Lecture Notes: A Nanobody Against an Integrase-like Protein

The target is an integrase-like protein from Bacteroidota, and the sequence used here may be only one of its domains.

Target sequence: MAYNRKNLLTKVVEIQEITLEHTRRGVNQEWIYFHLIFPQYRISKRTYYNYLGTAAKAELKRLNEQPKQGVLF

The site lies mostly on helices. It includes the target's acidic E14, E17 and E21, its basic R25, its nonpolar I18 and L36, and also H22, W31, H35, Q40 and Y41. V27 sits in a loop. A binder therefore meets negative charge, greasy patches and an exposed aromatic ring close together.

The binder is a nanobody of 122 residues, numbered sequentially along the chain. Its three variable loops are CDR1, CDR2 and CDR3.

Starting sequence: EVQLQASGGGFVQPGGSLRLSCAASGSLSDLFYVGWFRQAPGKEREFVSAIYSRYSSLSYYADSVKGRFTISRDNSKNTVYLQMNSLRAEDTATYYCAPAEPPYFGGSPKYWGQGTQVTVSS

Computed backbone of the complex, before any changes:
């Protein structure tokens, strides 16, 4: 589960960074979703907006600092 | 400023395939998007496809080429590719690559460079 969570959060951060770079250039979020995000990531509009509001970078950092099973012996 | 040069055009029969190359004079990551455009004689230049030049392989296609054309890039070679499959007579045009910017991708770069001719004929 932690491994799958890290993969999810990495994807969320990628989507946030793509969105930010485009919105800085004046591209609206709805266009970004329909033309870039949905075709590539196949997530719903609700999920996309939920991702944009998530503190994914902070949570990913916290998970990367946790001891990994099998490493701490 | 990064300069872009299209190549790889040729003659092909309907239903055939062709791969175009767009070589950049510098790093592709210095651009936002690289786009493919085409112009047939007597027609306006039209958008074909664009690829995000930076972190991920985001791409966008005009409706007329979706499912037939695939854009890709190789940043180690500073080159963007357009794989054209299932070619039709209406795909006959001079193809250009140029910097592009959403949402319309049809922005007007000041200089287009030379294009590469694609001719689809039976």
């Amino acid at each position: 589960m932690a491994y799958n969570r890290k993969n999810l959060l990495t994807k969320v951060v990628e989507i946030q960074e793509i969105t930010l770079e485009h919105t800085r250039r004046g591209v609206n979020q709805e266009w970004i979703y329909f033309h870039l995000i949905f075709p590539q990531y196949r997530i719903s509009k609700r999920t996309y907006y939920n991702y944009l509001g998530t503190a994914a970078k902070a949570e990913l950092k916290r998970l990367n600092e946790q001891p990994k099973q099998g490493v701490l012996f | 400023e990064v300069q872009l040069q299209a190549s790889g055009g040729g003659f092909v029969q309907p239903g055939g395939s062709l791969r175009l190359s767009c070589a950049a004079s510098g790093s592709l990551s210095d651009l936002f998007y690289v786009g493919w455009f085409r112009q047939a004689p007597g027609k306006e230049r039209e958008f074909v496809s664009a690829i995000y030049s930076r972190y991920s392989s985001l791409s966008y296609y005009a409706d007329s080429v979706k499912g037939r054309f695939t854009i890709s890039r190789d940043n180690s070679k500073n080159t963007v590719y357009l794989q054209m499959n299932s070619l039709r007579a209406e795909d006959t045009a001079t193809y250009y690559c140029a910097p592009a910017e959403p949402p319309y991708f049809g922005g007007s770069p000041k200089y287009w460079g030379q294009g590469t001719q694609v001719t689809v004929s039976s």

Every structure and every effect described here was computed; nothing has been checked at the bench. The model gave no reliable placement for the starting design, so its contacts cannot be described. In each trial, mutations were made in the working design, meaning the best one so far.

Trial 1. The mutations were Y52L and S56R, both in CDR2. What Y52 and S56 touched was unknown, as the starting design had no reliable placement. Once the pair was introduced, the interaction between binder and target was predicted to persist unaltered, and the working design was kept. The mutant was not reliably placed either, so the contacts offer no explanation.

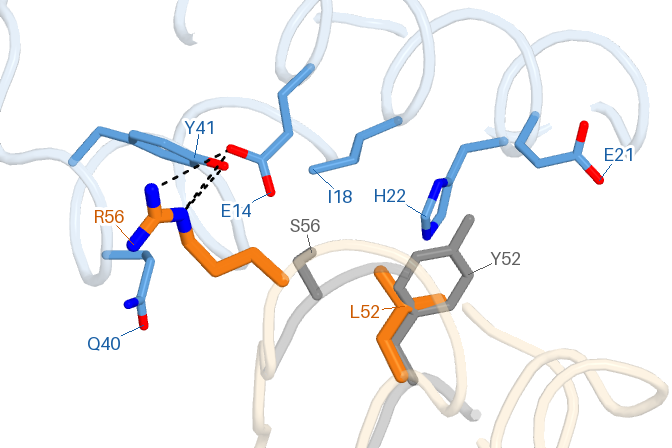
Close-up of Y52L and S56R, with the old side chains in gray, the new ones in orange and target residues, including E21 and Q40, in blue. These views use one predicted model apiece and draw its polar contacts as dashes; the description keeps to bonds found in a majority of the models.

Trial 2. P102F and P103V changed two neighboring prolines in CDR3, whose earlier contacts were also unknown. The pair was predicted to make binding no different, and neither mutation was carried forward. In the model, F102 lay against the target's V27 and W31, a plausible home for an aromatic ring, while V103 had no lasting partner. Any gain from F102 was evidently not enough to show.

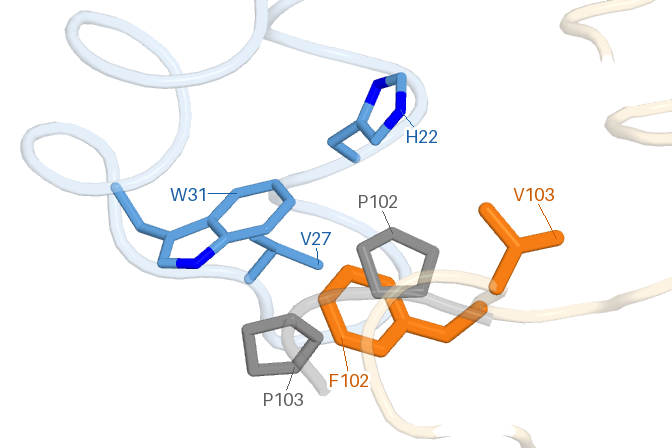
Close-up of P102F and P103V with the target's H22, V27 and W31.

Trial 3. F32R and Y33S altered CDR1, replacing two aromatic residues with a charged one and a small polar one. The old contacts were undefined. When the pair was introduced into the working design, binding to the target was predicted to decline, and the design stayed unchanged. No dependable new contacts emerged. Loss of aromatic surface may be the reason, but the two changes cannot be separated.

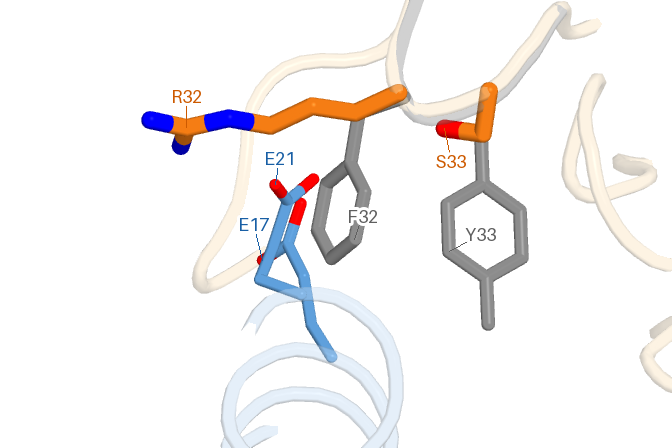
Close-up of F32R and Y33S, the old binder laid onto the new pose, with the target's E17 and E21.

Trial 4. Y55V, in CDR2, was tested alone, again without a known starting contact. Once it was introduced, the interaction was predicted to persist unaltered, and Y55 was retained. V55 found no stable partner on the target. With the old placement uncertain, little more can be read from this.

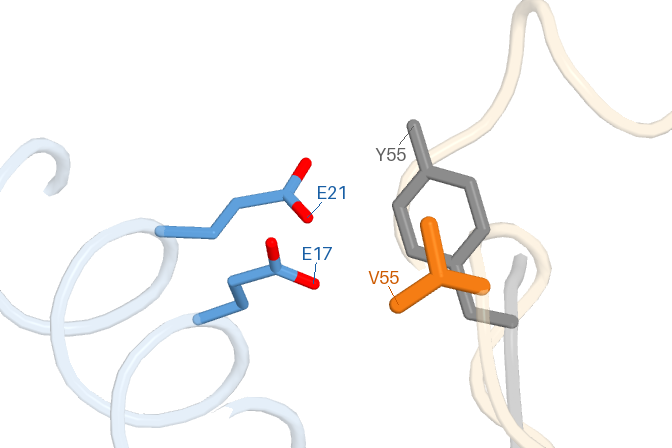
Close-up of Y55V with the target's E17 and E21.

Trial 5. Y55F and S57N were made together in CDR2. The first removes only a hydroxyl; the second enlarges a polar side chain. The pair was predicted to make binding stronger, and both mutations entered the working design. F55 now lay against the target's E14, E17 and I18, while N57 came only lightly near Q40. The ring may benefit from nonpolar contact with I18, but the credit cannot be divided between the two.

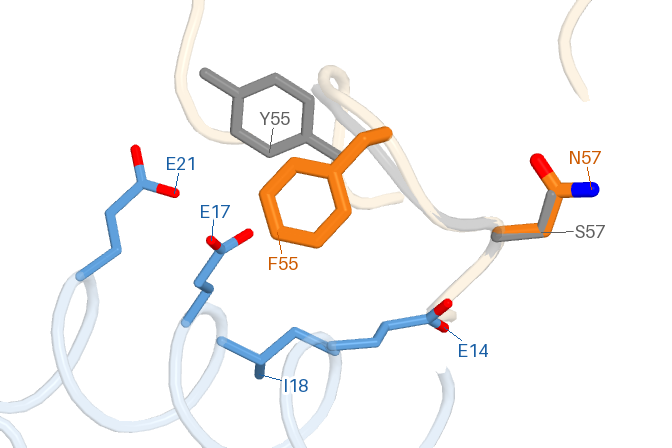
Close-up of Y55F and S57N with the target's E14, E17, I18 and E21.

Trial 6. F55N and P103F changed CDR2 and CDR3. F55 had rested on the target's E14, E17 and I18, and P103 on its W31. When both mutations were introduced into the working design, binding was predicted to decline sharply, and they were dropped. The model no longer placed either residue reliably. Asparagine is smaller and more polar than phenylalanine, so lost nonpolar contact is a likely factor, though P103F may also have contributed.

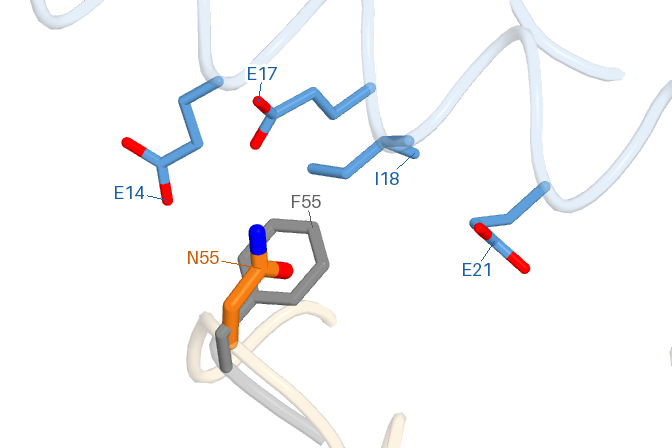
Close-up of F55N with the target's E14, E17, I18 and E21.

Trial 7. Y52R and L58Y were both in CDR2. Y52 had packed against the target's E21 and H22 and hydrogen-bonded to E21; L58 had touched I18, L36 and Q40. Once the pair was introduced, the interaction was predicted to weaken, and the working design was kept. The binder shifted: R52 met I18 and hydrogen-bonded to Q40, and Y58 reached P39 and Q40, with a hydrogen bond to the backbone of P39. Meanwhile Y33 lost its hydrogen bond to H22, and R54 its packing on E21. The new contacts may not have repaid those lost.

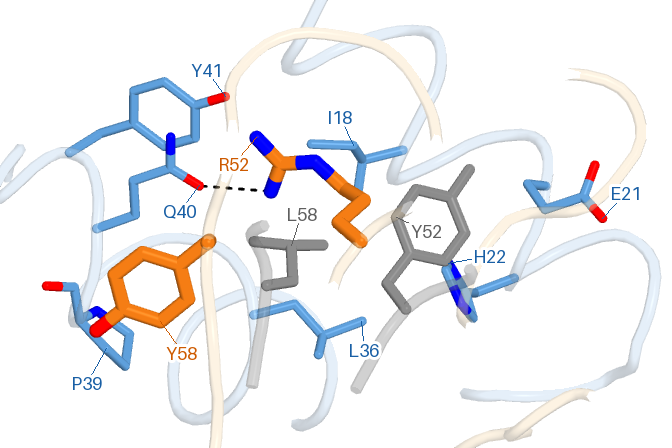
Close-up of Y52R and L58Y with target residues including I18, E21, L36, P39 and Q40.

Trial 8. F32W changed CDR1 and R54N changed CDR2. F32 had packed on the target's E21, H22 and R25. R54 had formed a salt bridge with E21, although the like charge of R25 was nearby. The pair was predicted to make binding weaker, and neither mutation was kept. Neither new residue was placed reliably. Neutral asparagine cannot replace the salt bridge, which may explain part of the loss; the effect of the larger ring at 32 is not isolated.

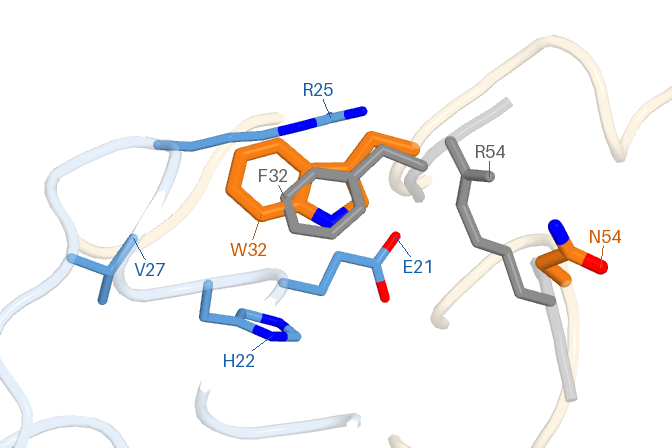
Close-up of F32W and R54N with the target's E21, H22, R25 and V27.

Trial 9. S56L, in CDR2, was combined with P103S, in CDR3. S56 had made only slight contact with the target's E14, I18 and Y41, whereas P103 had packed on W31. When both were introduced into the working design, binding was predicted to decline, and they were set aside. The mutant's contacts could not be resolved. Serine offers less nonpolar surface to W31 than proline does, but L56 could equally be responsible.

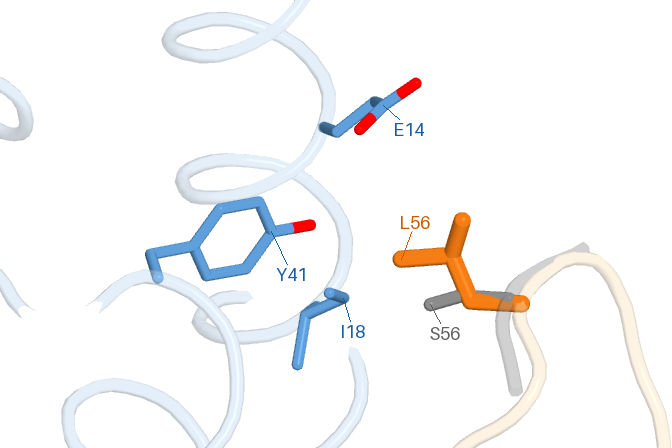
Close-up of S56L with the target's E14, I18 and Y41.

Trial 10. F55Y and L58A were made in CDR2, the first restoring the starting residue. F55 had packed on the target's E14, E17 and I18, and L58 on I18, L36 and Q40. Once the pair was introduced, the interaction was predicted to strengthen, and both were carried forward. Y55 kept its predecessor's contacts and added a hydrogen bond to E17. A58 only grazed L36, while Y52 now packed on L36 and Y60 hydrogen-bonded to the backbone of H35. The polar hydroxyl at 55 may help beside acidic E17, but L58A was not tested separately.

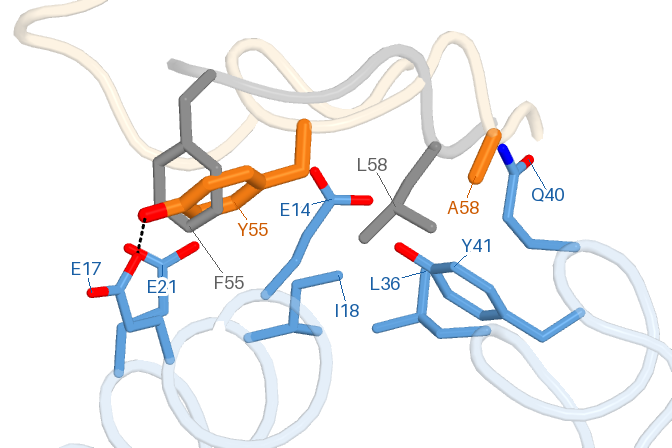
Close-up of F55Y and L58A with target residues including E14, E17, I18 and L36.

Trial 11. F32D changed CDR1 and P103V changed CDR3. F32 had packed on the target's E21, H22 and R25, and P103 on W31. The pair was predicted to make binding much weaker, so the working design stood. No reliable contacts remained. Aspartate removes the aromatic ring and puts negative charge near E21, a likely penalty, though the share due to P103V is unknown.

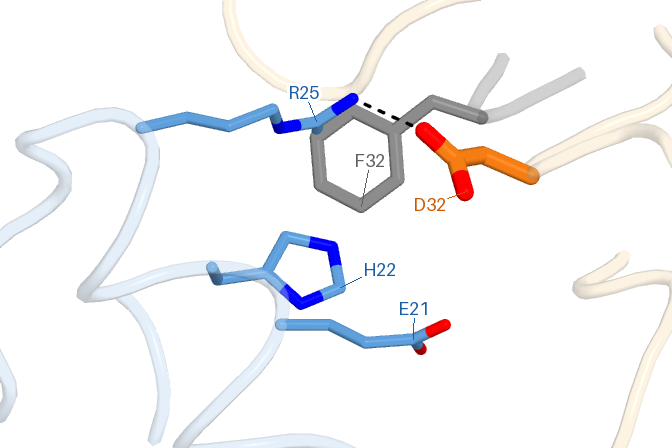
Close-up of F32D with the target's E21, H22 and R25.

Trial 12. P102V and F105M both fell in CDR3, and both original residues had packed on the target's W31. When the pair was introduced into the working design, binding was predicted to decline greatly, and both were rejected. The model lost its dependable placement. The W31 contact may depend on the shape or aromaticity of these residues, since both replacements were still nonpolar; which one mattered more is unresolved.

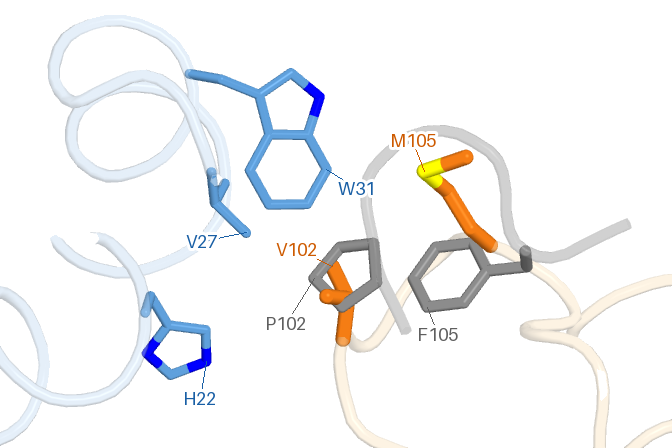
Close-up of P102V and F105M with the target's H22, V27 and W31.

Trial 13. E101Q and P103V were made in CDR3. E101 had formed a salt bridge with the target's R25, while P103 had packed on W31. Once they were introduced, the interaction was predicted to weaken severely, and neither was kept. Neither replacement had a reliable placement. Glutamine is close to glutamate in size but lacks its charge, so loss of the salt bridge is a reasonable suspect, alongside the change at 103.

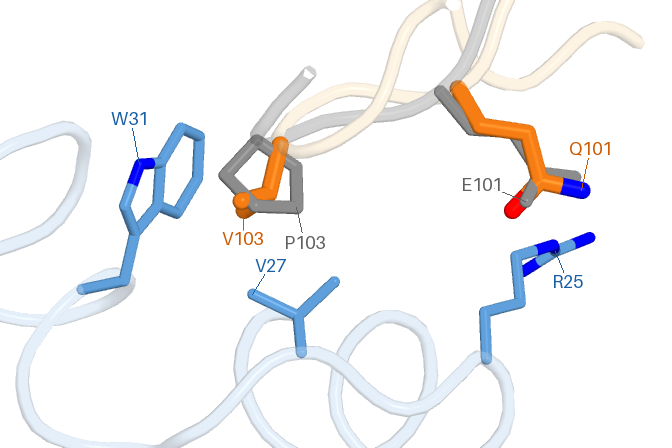
Close-up of E101Q and P103V with the target's R25, V27 and W31.

Trial 14. Y55F, in CDR2, was paired with P103R, in CDR3. Y55 had packed on the target's E14, E17 and I18 and hydrogen-bonded to E17; P103 had packed on W31. The pair was predicted to make binding far weaker, so Y55 and P103 stayed. No reliable contacts replaced theirs. Phenylalanine cannot make the hydroxyl's hydrogen bond, but the bulky charge at 103 may have done as much harm or more.

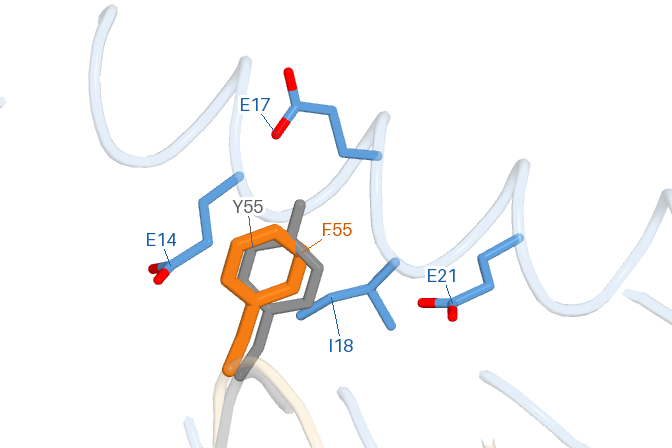
Close-up of Y55F with the target's E14, E17, I18 and E21.

Trial 15. F105K was tested alone in CDR3, where F105 had packed on the target's W31. When it was introduced into the working design, binding was predicted to decline, and F105 was retained. K105 had no stable partner. P102 and P103 also lost W31, and Y60 lost its hydrogen bond to the backbone of H35, although the backbone of Y55 gained one to Q40. A flexible, charged side chain is probably a poor substitute for an aromatic ring beside tryptophan.

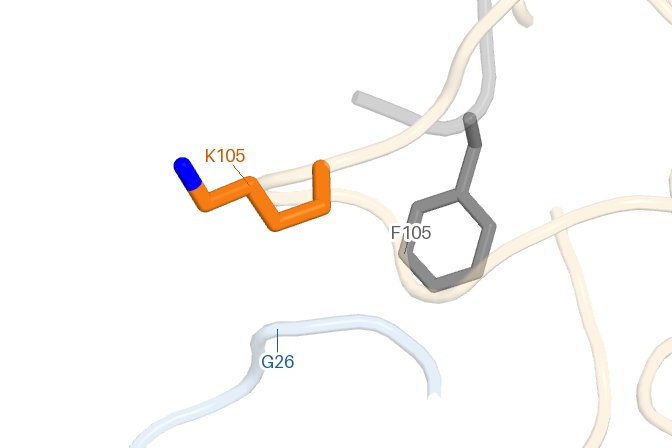
Close-up of F105K, the old binder laid onto the new pose, with the target's G26.

Trial 16. E101G and S108E were made in CDR3. E101 had held its salt bridge with the target's R25; S108 had no lasting contact. Once the pair was introduced, the interaction was predicted to weaken, and both were discarded. Neither G101 nor E108 settled against the target. Glycine has no charge to offer R25, which probably matters, though an effect of S108E cannot be excluded.

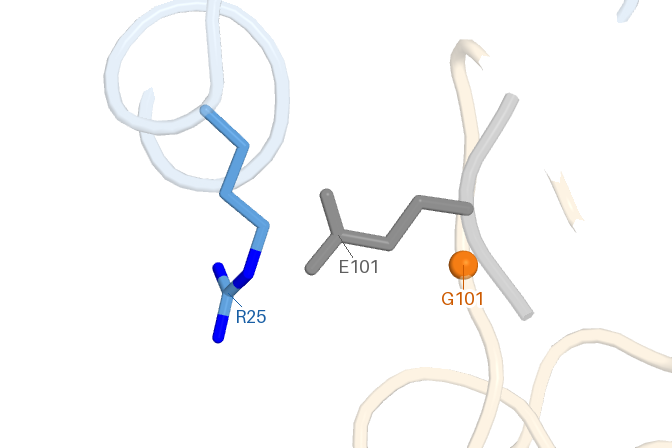
Close-up of E101G with the target's R25.

Trial 17. S56V was a single mutation in CDR2, where S56 had only lightly met the target's Q40. It was predicted to make binding much stronger, and V56 joined the working design. V56 packed on Q40 and Y41, the backbone of N57 hydrogen-bonded to Q40, and A58 packed on Q40. A compact nonpolar side chain probably uses this surface better than small, polar serine.

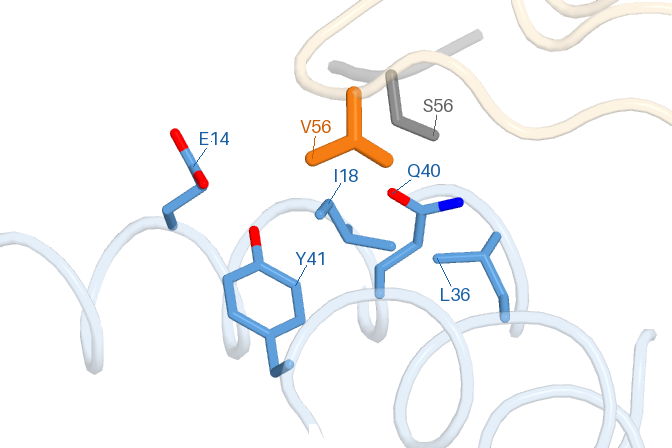
Close-up of S56V with the target's E14, I18, L36, Q40 and Y41.

Trial 18. Y52R and V56Y were made in CDR2. Y52 had packed on the target's I18, E21, H22 and L36 and hydrogen-bonded to E21; V56 had packed on Q40 and Y41. When both were introduced into the working design, binding was predicted to decline drastically, and neither was kept. All these contacts lost their reliable placement. Arginine gives up the aromatic ring, and tyrosine is much bulkier than valine, but this trial does not separate them.

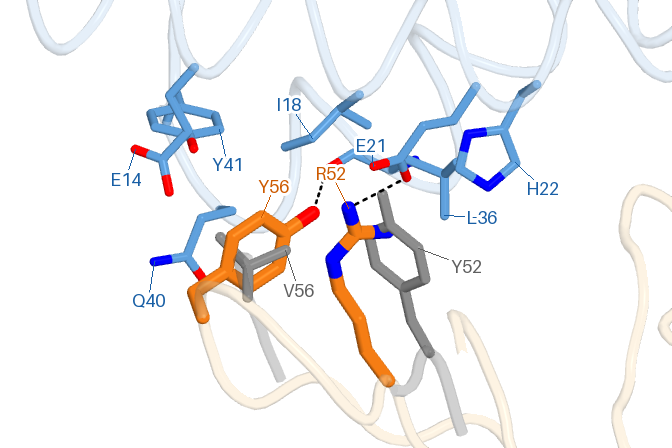
Close-up of Y52R and V56Y with target residues including I18, E21, L36, Q40 and Y41.

Trial 19. Y52R was made alone, at the same Y52 with the same contacts. Once it was introduced, the interaction was predicted to weaken drastically, and Y52 stayed. R52 had no reliable placement. Opposite charge near E21 evidently did not compensate; the loss of aromatic packing on I18 and L36 is a likely reason.

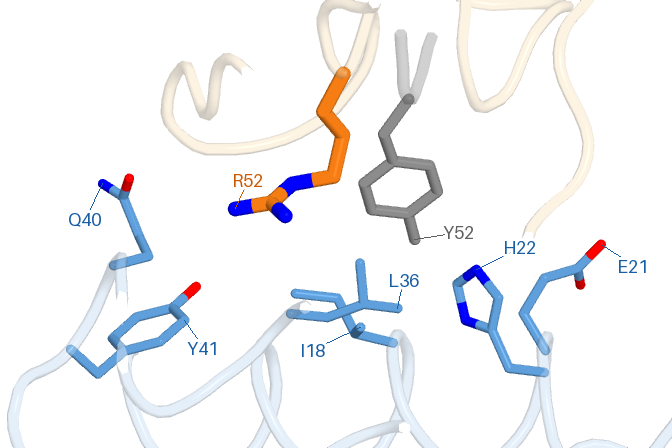
Close-up of Y52R with the target's I18, E21, H22, L36, Q40 and Y41.

The best design overall was the one reached in trial 17. It differs from the start by S56V, S57N and L58A, position 55 having returned to tyrosine, and its predicted binding is far stronger than the start's.

Final sequence: EVQLQASGGGFVQPGGSLRLSCAASGSLSDLFYVGWFRQAPGKEREFVSAIYSRYVNASYYADSVKGRFTISRDNSKNTVYLQMNSLRAEDTATYYCAPAEPPYFGGSPKYWGQGTQVTVSS

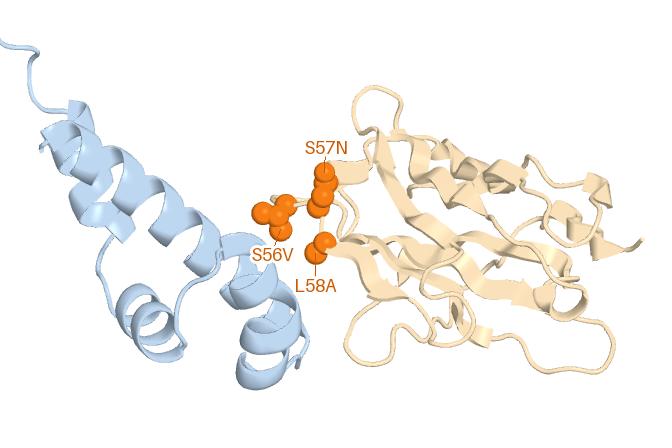
The whole final complex, with the target in pale blue, the binder in pale orange and the side chains that differ from the start as orange spheres.

What this target wants from a binder, as far as the predictions show, is a CDR2 that covers the helices and a CDR3 that holds W31 and R25. At 52 they favor tyrosine, which combines nonpolar packing with a hydrogen bond to E21; arginine alone was heavily penalized. At 56 they favor compact, nonpolar valine. Leucine and tyrosine there appeared only in losing pairs, so their own effects remain open. At 55 an aromatic residue suits E14, E17 and I18, and tyrosine can also hydrogen-bond to E17. Asparagine at 57 and alanine at 58 belong to the best design, but each arrived with a partner.

In CDR3, the predictions favor phenylalanine at 105 against W31 and advise against lysine there. Prolines at 102 and 103 share that contact, but their replacements were never tested alone. An acidic residue at 101 suits R25, and both neutral replacements accompanied losses, again in pairs. Phenylalanine at 32, beside E21, H22 and R25, and arginine at 54, bridging to E21, also look worth keeping, with the same caution. Broadly, the predictions favor aromatic and compact nonpolar contacts with charges matched to their partners, and disfavor giving up a packed ring for a charged side chain.